Interviewer: The target is a DUF3221 domain-containing protein from Paenibacillus: MTSYLNEVKAKEDFEAVILAKDQSTITIVVTTSDHAEQQYRLVTSGIIYHAEVGDEVRVWTTGMYEESNPIQGKATKVERVK

The starting antibody Fv, numbered sequentially along each chain, is: VH: QVQLQESGPGLVAPSQSLSITCTVSGFSLTDNNVNWVRQPPGKGLEWLGMIDYSGSTAYNSALKSRLSISKDNSKSQVFLKMNSLHTDDTARYYCARQDEDAMAYWGQGTTVTVSS VL: DIVLTQSPASLSASVGETVTITCRASGNILFLLAWYQQKQGKSPQLLVYYADELFDGVPSRFSGSGSGTQYSLKINSLQPDDFGSYYCQHSYDYPLTFGGGTKLEIK

A model of the two together, with the target as the first chain:
Amino acid sequence: MTSYLNEVKAKEDFEAVILAKDQSTITIVVTTSDHAEQQYRLVTSGIIYHAEVGDEVRVWTTGMYEESNPIQGKATKVERVK
Amino acid sequence: QVQLQESGPGLVAPSQSLSITCTVSGFSLTDNNVNWVRQPPGKGLEWLGMIDYSGSTAYNSALKSRLSISKDNSKSQVFLKMNSLHTDDTARYYCARQDEDAMAYWGQGTTVTVSS
Amino acid sequence: DIVLTQSPASLSASVGETVTITCRASGNILFLLAWYQQKQGKSPQLLVYYADELFDGVPSRFSGSGSGTQYSLKINSLQPDDFGSYYCQHSYDYPLTFGGGTKLEIK
């Protein structure tokens, strides 16, 4: 994607495993933080990605979250870690 | 240059079906998501549905039973079909490319009038 | 489905005034809100995305703000070209929805 929007929105990234996926979200568990096992539900509507449940991925987010279980936020990019 | 252009029938009788084609250029349908939006005369914008890069679709909840969106990636075309037309379906119909959280590029729209 | 309630439905203002249009969502949309301007007989044009980011080429007198369920579009120092209709739209989840619109007219 060559969208100007992607460059402005990406604030942080981390590695995770996809636990669940639907048309507009992914649910992940983080593998790279001091709080391993922390779960996020990230909005993915409007982005292009090629990853499935069970894949290890690198996820970029806006860095803006709502406290909940799982934590909610917006993904800006998702790539499989091969 | 990114462009979208809608082509539709103009006038359609009630109870029949509407078919509109959105022809795109300057981007690939395998790398982009396209939405359909309509606007009845003097009224607001109403989202109809979308088809994403992978071919997955979503629809307006109230219209879902009457709508079908498909595409031909090689022809750079997105198709909207609506069955069982009512006069209330009279509107200008747009296609628009979605970039993440916004529709940055819109077609000029095509007017469809549903009348006896 | 998330419902966006836009207010006011119509607004009259003079050139040089500052106006604010609001958009209230029925659930948290995590800043995933866009604003569009539509002039009579034209397609909508993107003004603001991600609640407060100006789209390229949009004058800086436009600004967006908000979080959670409450969002606003502010237009400083109105110009003749700013009169028309304004719509908010969320992209949090499908179905996407638009607000009911605000018609901004010259006084």

Designer: Every structure and outcome here is a computed prediction, untested by experiment.

Interviewer: What does round one, VH E100H with VL S91N, do?

Designer: It is expected to reduce affinity greatly. In the parent, VH E100 rests against target N6 and I47 and bonds backbone to backbone with G46, while the VL S91 backbone bonds to target S45. The variant cannot be placed reliably, leaving the cause unclear.

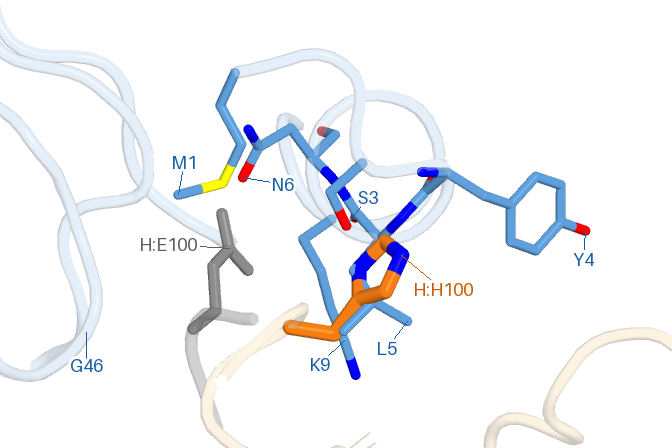
VH E100H, overlaid on the parent's pose near target N6 and G46, with the old side chain gray, the new orange and target residues blue. Each close-up shows one of several predicted models, with close polar atoms joined by dashes; the description keeps to bonds found in a majority of the models.

Interviewer: And VL F31Y/E53F, from the same parent?

Designer: This pair is expected to enhance affinity and becomes the parent. VL Y31 keeps target M64, reaches K74 and hydrogen-bonds to T62 and the M64 backbone, which phenylalanine's ring cannot do. VL F53 only grazes target V8 and M64, though either mutation could contribute.

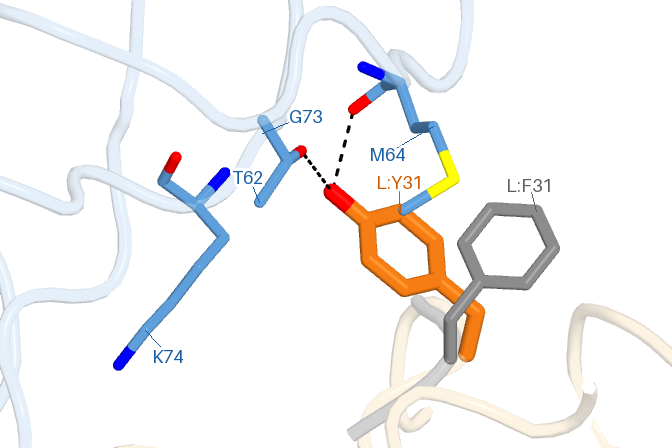
VL F31Y beside target T62, M64 and K74.

Interviewer: What about VH N33T with VL Y49R/D56E/Y94S?

Designer: Expected affinity falls sharply, so the parent stays. Two aromatic rings disappear: VL Y49 against target Y4 and V8, and VL Y94 against target Q23, S24 and S45. That may matter, but no dependable pose emerges to show it.

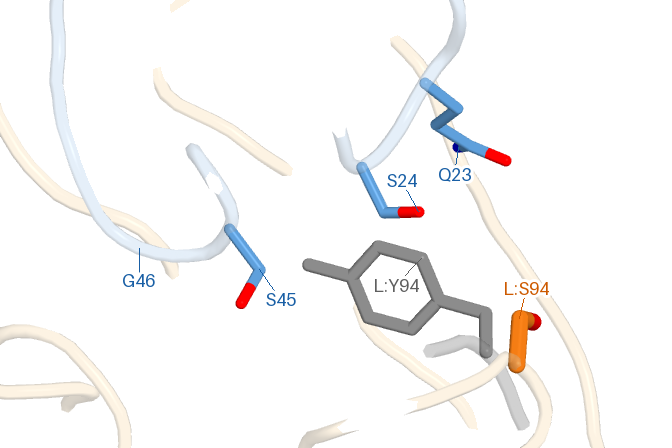
VL Y94S, overlaid on the parent's pose near target Q23, S24 and S45.

Interviewer: Round four is VH Y53E/Y105L.

Designer: That is expected to reduce affinity. VH Y53 lies against target I48 and H50 and bonds to the Y49 backbone; glutamate keeps only I48. VH L105 reaches target Y4, apparently without compensating.

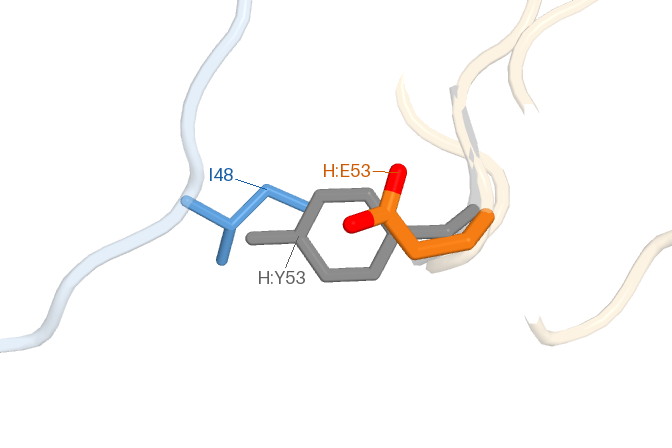
VH Y53E near target I48, with the parent overlaid on the new pose.

Interviewer: And VH Y53W with VL N28K?

Designer: A large reduction in affinity is expected. Tryptophan still covers target I48 and H50 but loses the backbone bond. VL K28 forms a salt bridge with target E66, yet nearby VL Y31 loses its hydrogen bonds, so either site could be responsible.

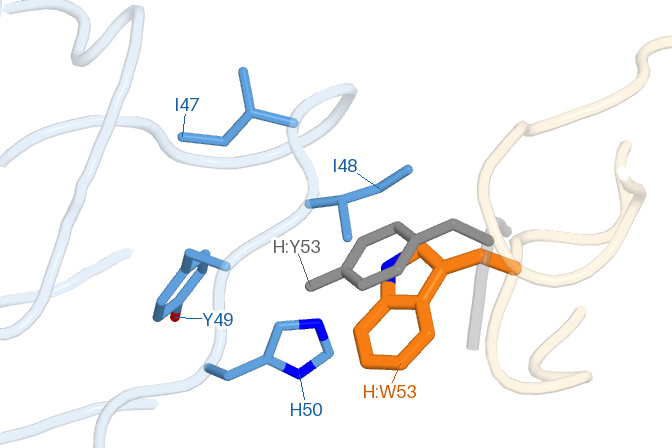
VH Y53W beside target I48, Y49 and H50.

Interviewer: How about VH A58V/Y105L with VL Y49D/D93A?

Designer: These are expected to enhance affinity and are carried forward. VL D49, in the framework, trades packing against target Y4 and V8 for a salt bridge with K9. VL A93 gives up a hydrogen bond to target S24, but the VL Y94 backbone gains one. Charge pairing plausibly helps, although no mutation is isolated.

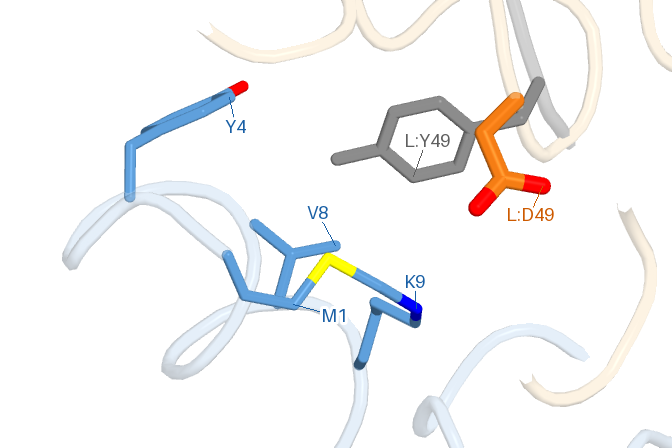
VL Y49D near target Y4, V8 and K9.

Interviewer: Round seven combines VH V58I with VL Y31F/Y94F.

Designer: It is expected to reduce affinity substantially. Without their hydroxyls, VL F31 loses bonds to target T62 and the M64 backbone, and VL F94 loses one to the target G46 backbone. Closer contact between VH I58 and target Q23 seems insufficient compensation.

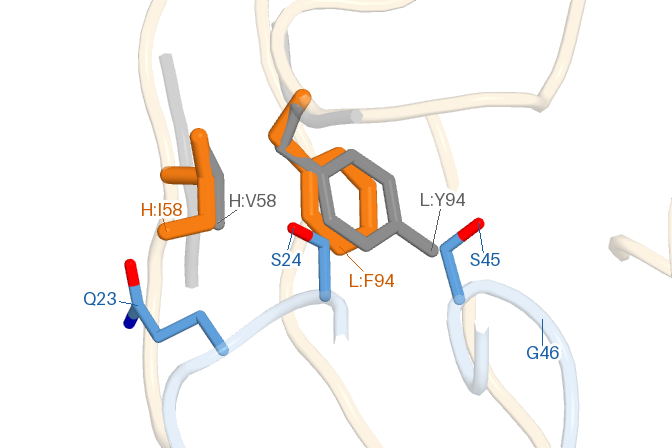
VL Y94F and VH V58I near target Q23, S24, S45 and G46.

Interviewer: What does VL Y31D/F53V do?

Designer: Expected affinity drops. VL V53 preserves contact with target Y4 and V8, whereas VL D31 keeps target M64 but loses K74 and the hydrogen bonds. Aspartate may be too short to replace tyrosine.

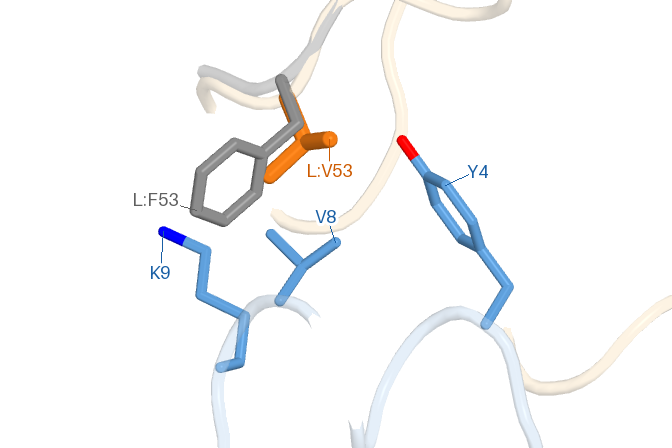
VL F53V near target Y4 and V8, with the parent overlaid on the new pose.

Interviewer: And VH Q98N with VL Y31F?

Designer: They are expected to reduce affinity greatly. The shorter VH N98 withdraws from target G46, and VL F31 again loses its hydrogen bonds. The recurrence suggests that the hydroxyl matters, though it is never removed alone.

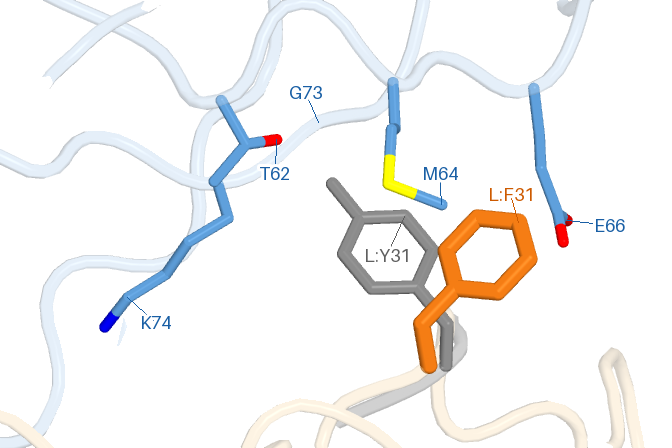
VL Y31F beside target T62, M64 and K74.

Interviewer: Next is VH Q98T with VL Y50Q/L54I/Y92L.

Designer: Reduced affinity is expected. VL Q50 retains target K9 but loses K74, while VL L92 loosens against target V43 and cannot hydrogen-bond to Q72. VH T98 only skims target G46, and VL I54 makes no lasting contact. The smaller side chains probably fill the interface less well.

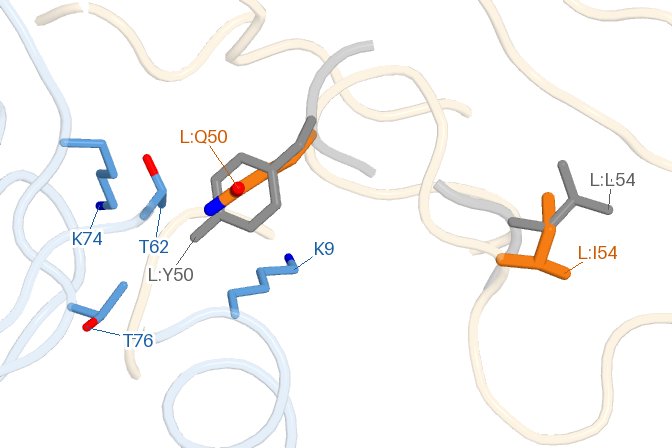
VL Y50Q/L54I with target K9, T62 and K74.

Interviewer: What about VH D101E with VL N28R/L30R/Y50P?

Designer: This set is expected to reduce affinity severely, and its binding position is uncertain. Arginine might crowd VL L30's place against target E66, Q72 and G73, while proline removes the ring beside target K9 and K74 and could distort the loop.

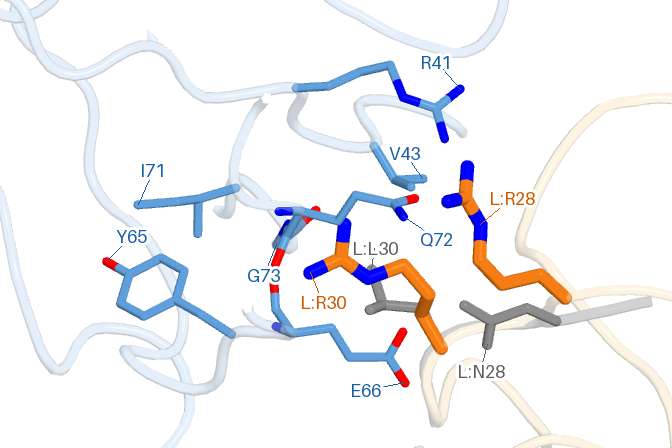
VL N28R/L30R, overlaid on the parent's pose near target E66, Q72 and G73.

Interviewer: Round twelve brings VH S54R/E100D with VL D56Y.

Designer: It is expected to enhance affinity, giving a new parent. The shorter VH D100 switches its salt bridge from target K9 to K74 and bonds backbone to backbone with G46. However, VH R54 sits near the like charge of target K21, and VL Y56 has no stable partner, so the contacts explain the gain only partly.

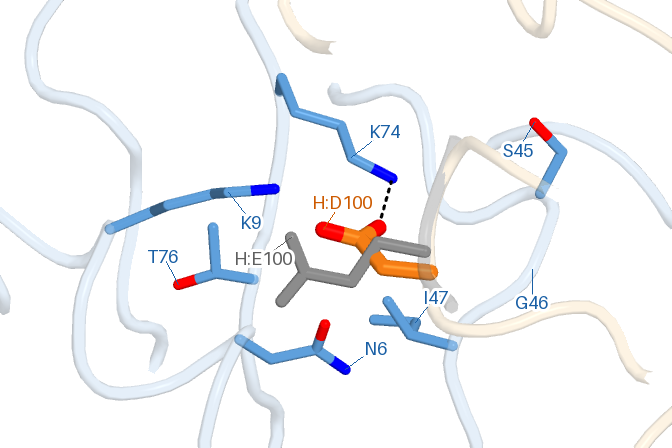
VH E100D near target K9, G46 and K74.

Interviewer: And VL N28R/L32M?

Designer: Enhanced affinity is expected, and both are kept. VL R28 replaces a hydrogen bond to target E66 with a salt bridge, and flexible VL M32 maintains contact with target V43 and K74. Meanwhile, VH D100 shifts from target G46 and K74 to S3, and VH R97 and D99 reach target T2. Any of these changes could contribute.

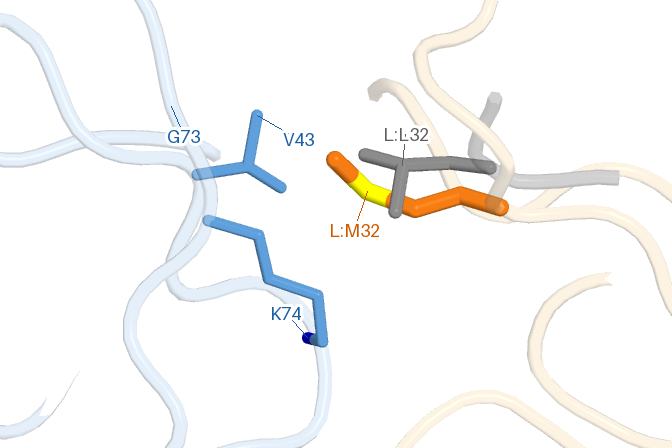
VL L32M beside target V43, G73 and K74.

Interviewer: What happens with VH D100E and VL Y31T?

Designer: They are expected to reduce affinity sharply. The longer VH E100 still bonds to the target L5 backbone but loses hydrogen bonds to S3 and the Y4 backbone, suggesting that aspartate fits better. VL T31 still meets target M64, with a much smaller side chain.

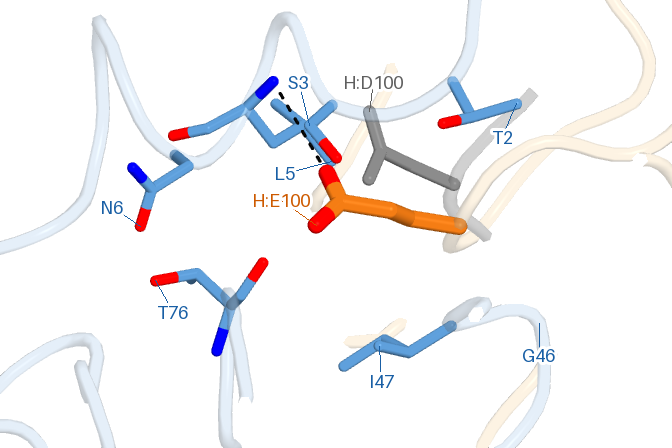
VH D100E near target T2, S3 and L5.

Interviewer: How does VL D49Y/Y50E/S91D fare?

Designer: Expected affinity falls a long way. VL Y50 spans target L5, K9, T62 and K74, whereas glutamate only brushes T62, M64 and K74. VL Y49 exchanges target Y4 for L5, N6 and V8, and VL D91 keeps its backbone bond to target S45. Negative charge seems a poor substitute for the VL Y50 ring, even beside lysines.

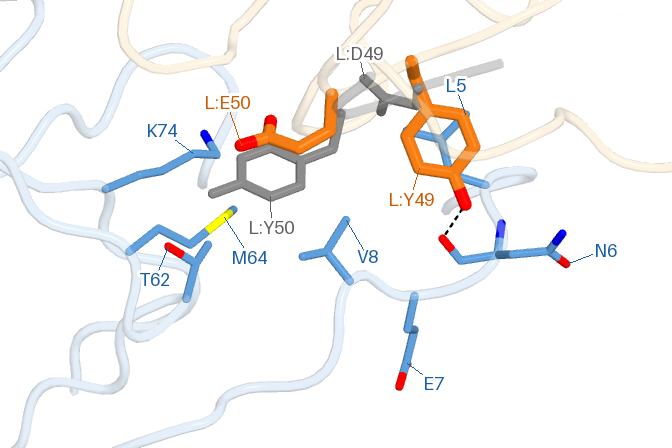
VL D49Y/Y50E near target L5, V8, T62 and K74.

Interviewer: And VH D31G/Y53R?

Designer: That is expected to reduce affinity greatly. VH R53 keeps target I48 and the Y49 backbone bond but no longer lies against Y49 and H50, suggesting that the bond alone is insufficient. VH position 31 grazes target I48 either way, though glycine could loosen its loop.

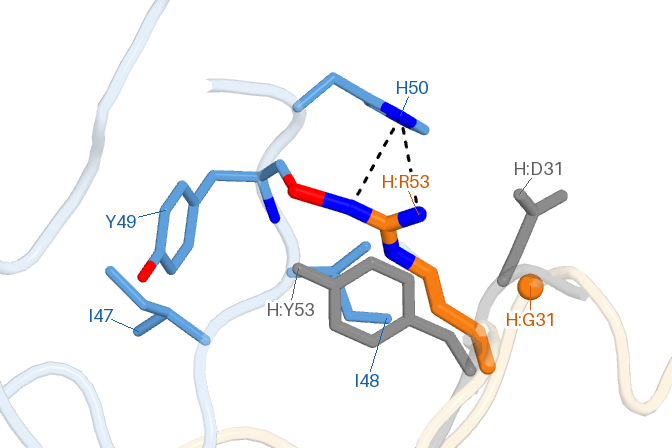
VH D31G/Y53R near target I48, Y49 and H50.

Interviewer: Which design comes out best?

Designer: The parent from round thirteen, with far higher expected affinity than the start. It carries VH S54R/A58V/E100D/Y105L and VL N28R/F31Y/L32M/Y49D/E53F/D56Y/D93A: VH: QVQLQESGPGLVAPSQSLSITCTVSGFSLTDNNVNWVRQPPGKGLEWLGMIDYRGSTVYNSALKSRLSISKDNSKSQVFLKMNSLHTDDTARYYCARQDDDAMALWGQGTTVTVSS VL: DIVLTQSPASLSASVGETVTITCRASGRILYMLAWYQQKQGKSPQLLVDYADFLFYGVPSRFSGSGSGTQYSLKINSLQPDDFGSYYCQHSYAYPLTFGGGTKLEIK

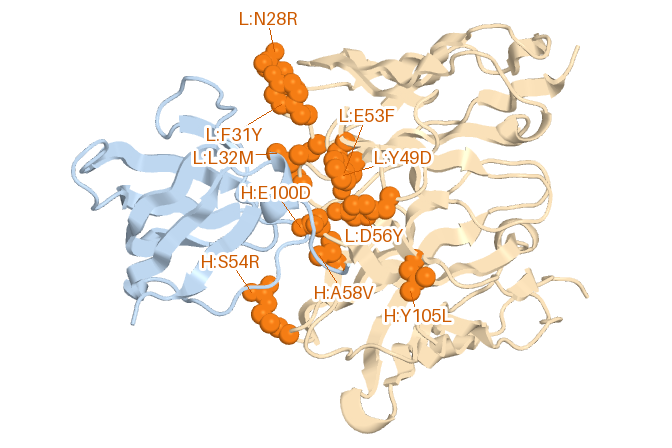
The final complex, with the target pale blue, the binder pale orange and side chains that differ from the start as orange spheres.

Interviewer: What does this target want from a binder?

Designer: The predictions favor tyrosines, which combine broad packing with hydrogen bonding: VH Y53 at target I48 to H50, VL Y50 among target L5, K9, T62 and K74, VL Y92 at target V43 and Q72, and VL Y94 at target Q23 and S45. They also favor VL Y31 at target M64, although its hydrogen bonds are absent from the final model.

Around these, they favor short acids: VH D100 at target S3 to L5, VL D49 at target Y4, and VH D101 and VL D52 opposite target K74 and K9, respectively. VL R28 complements target E66, while hydrophobic VL M32 and F53 cover target V43 and V8, respectively.

They argue against replacing those tyrosines, even with other aromatics, or lengthening VH D100. Since mutations always come in groups, each preference for a single position remains an inference.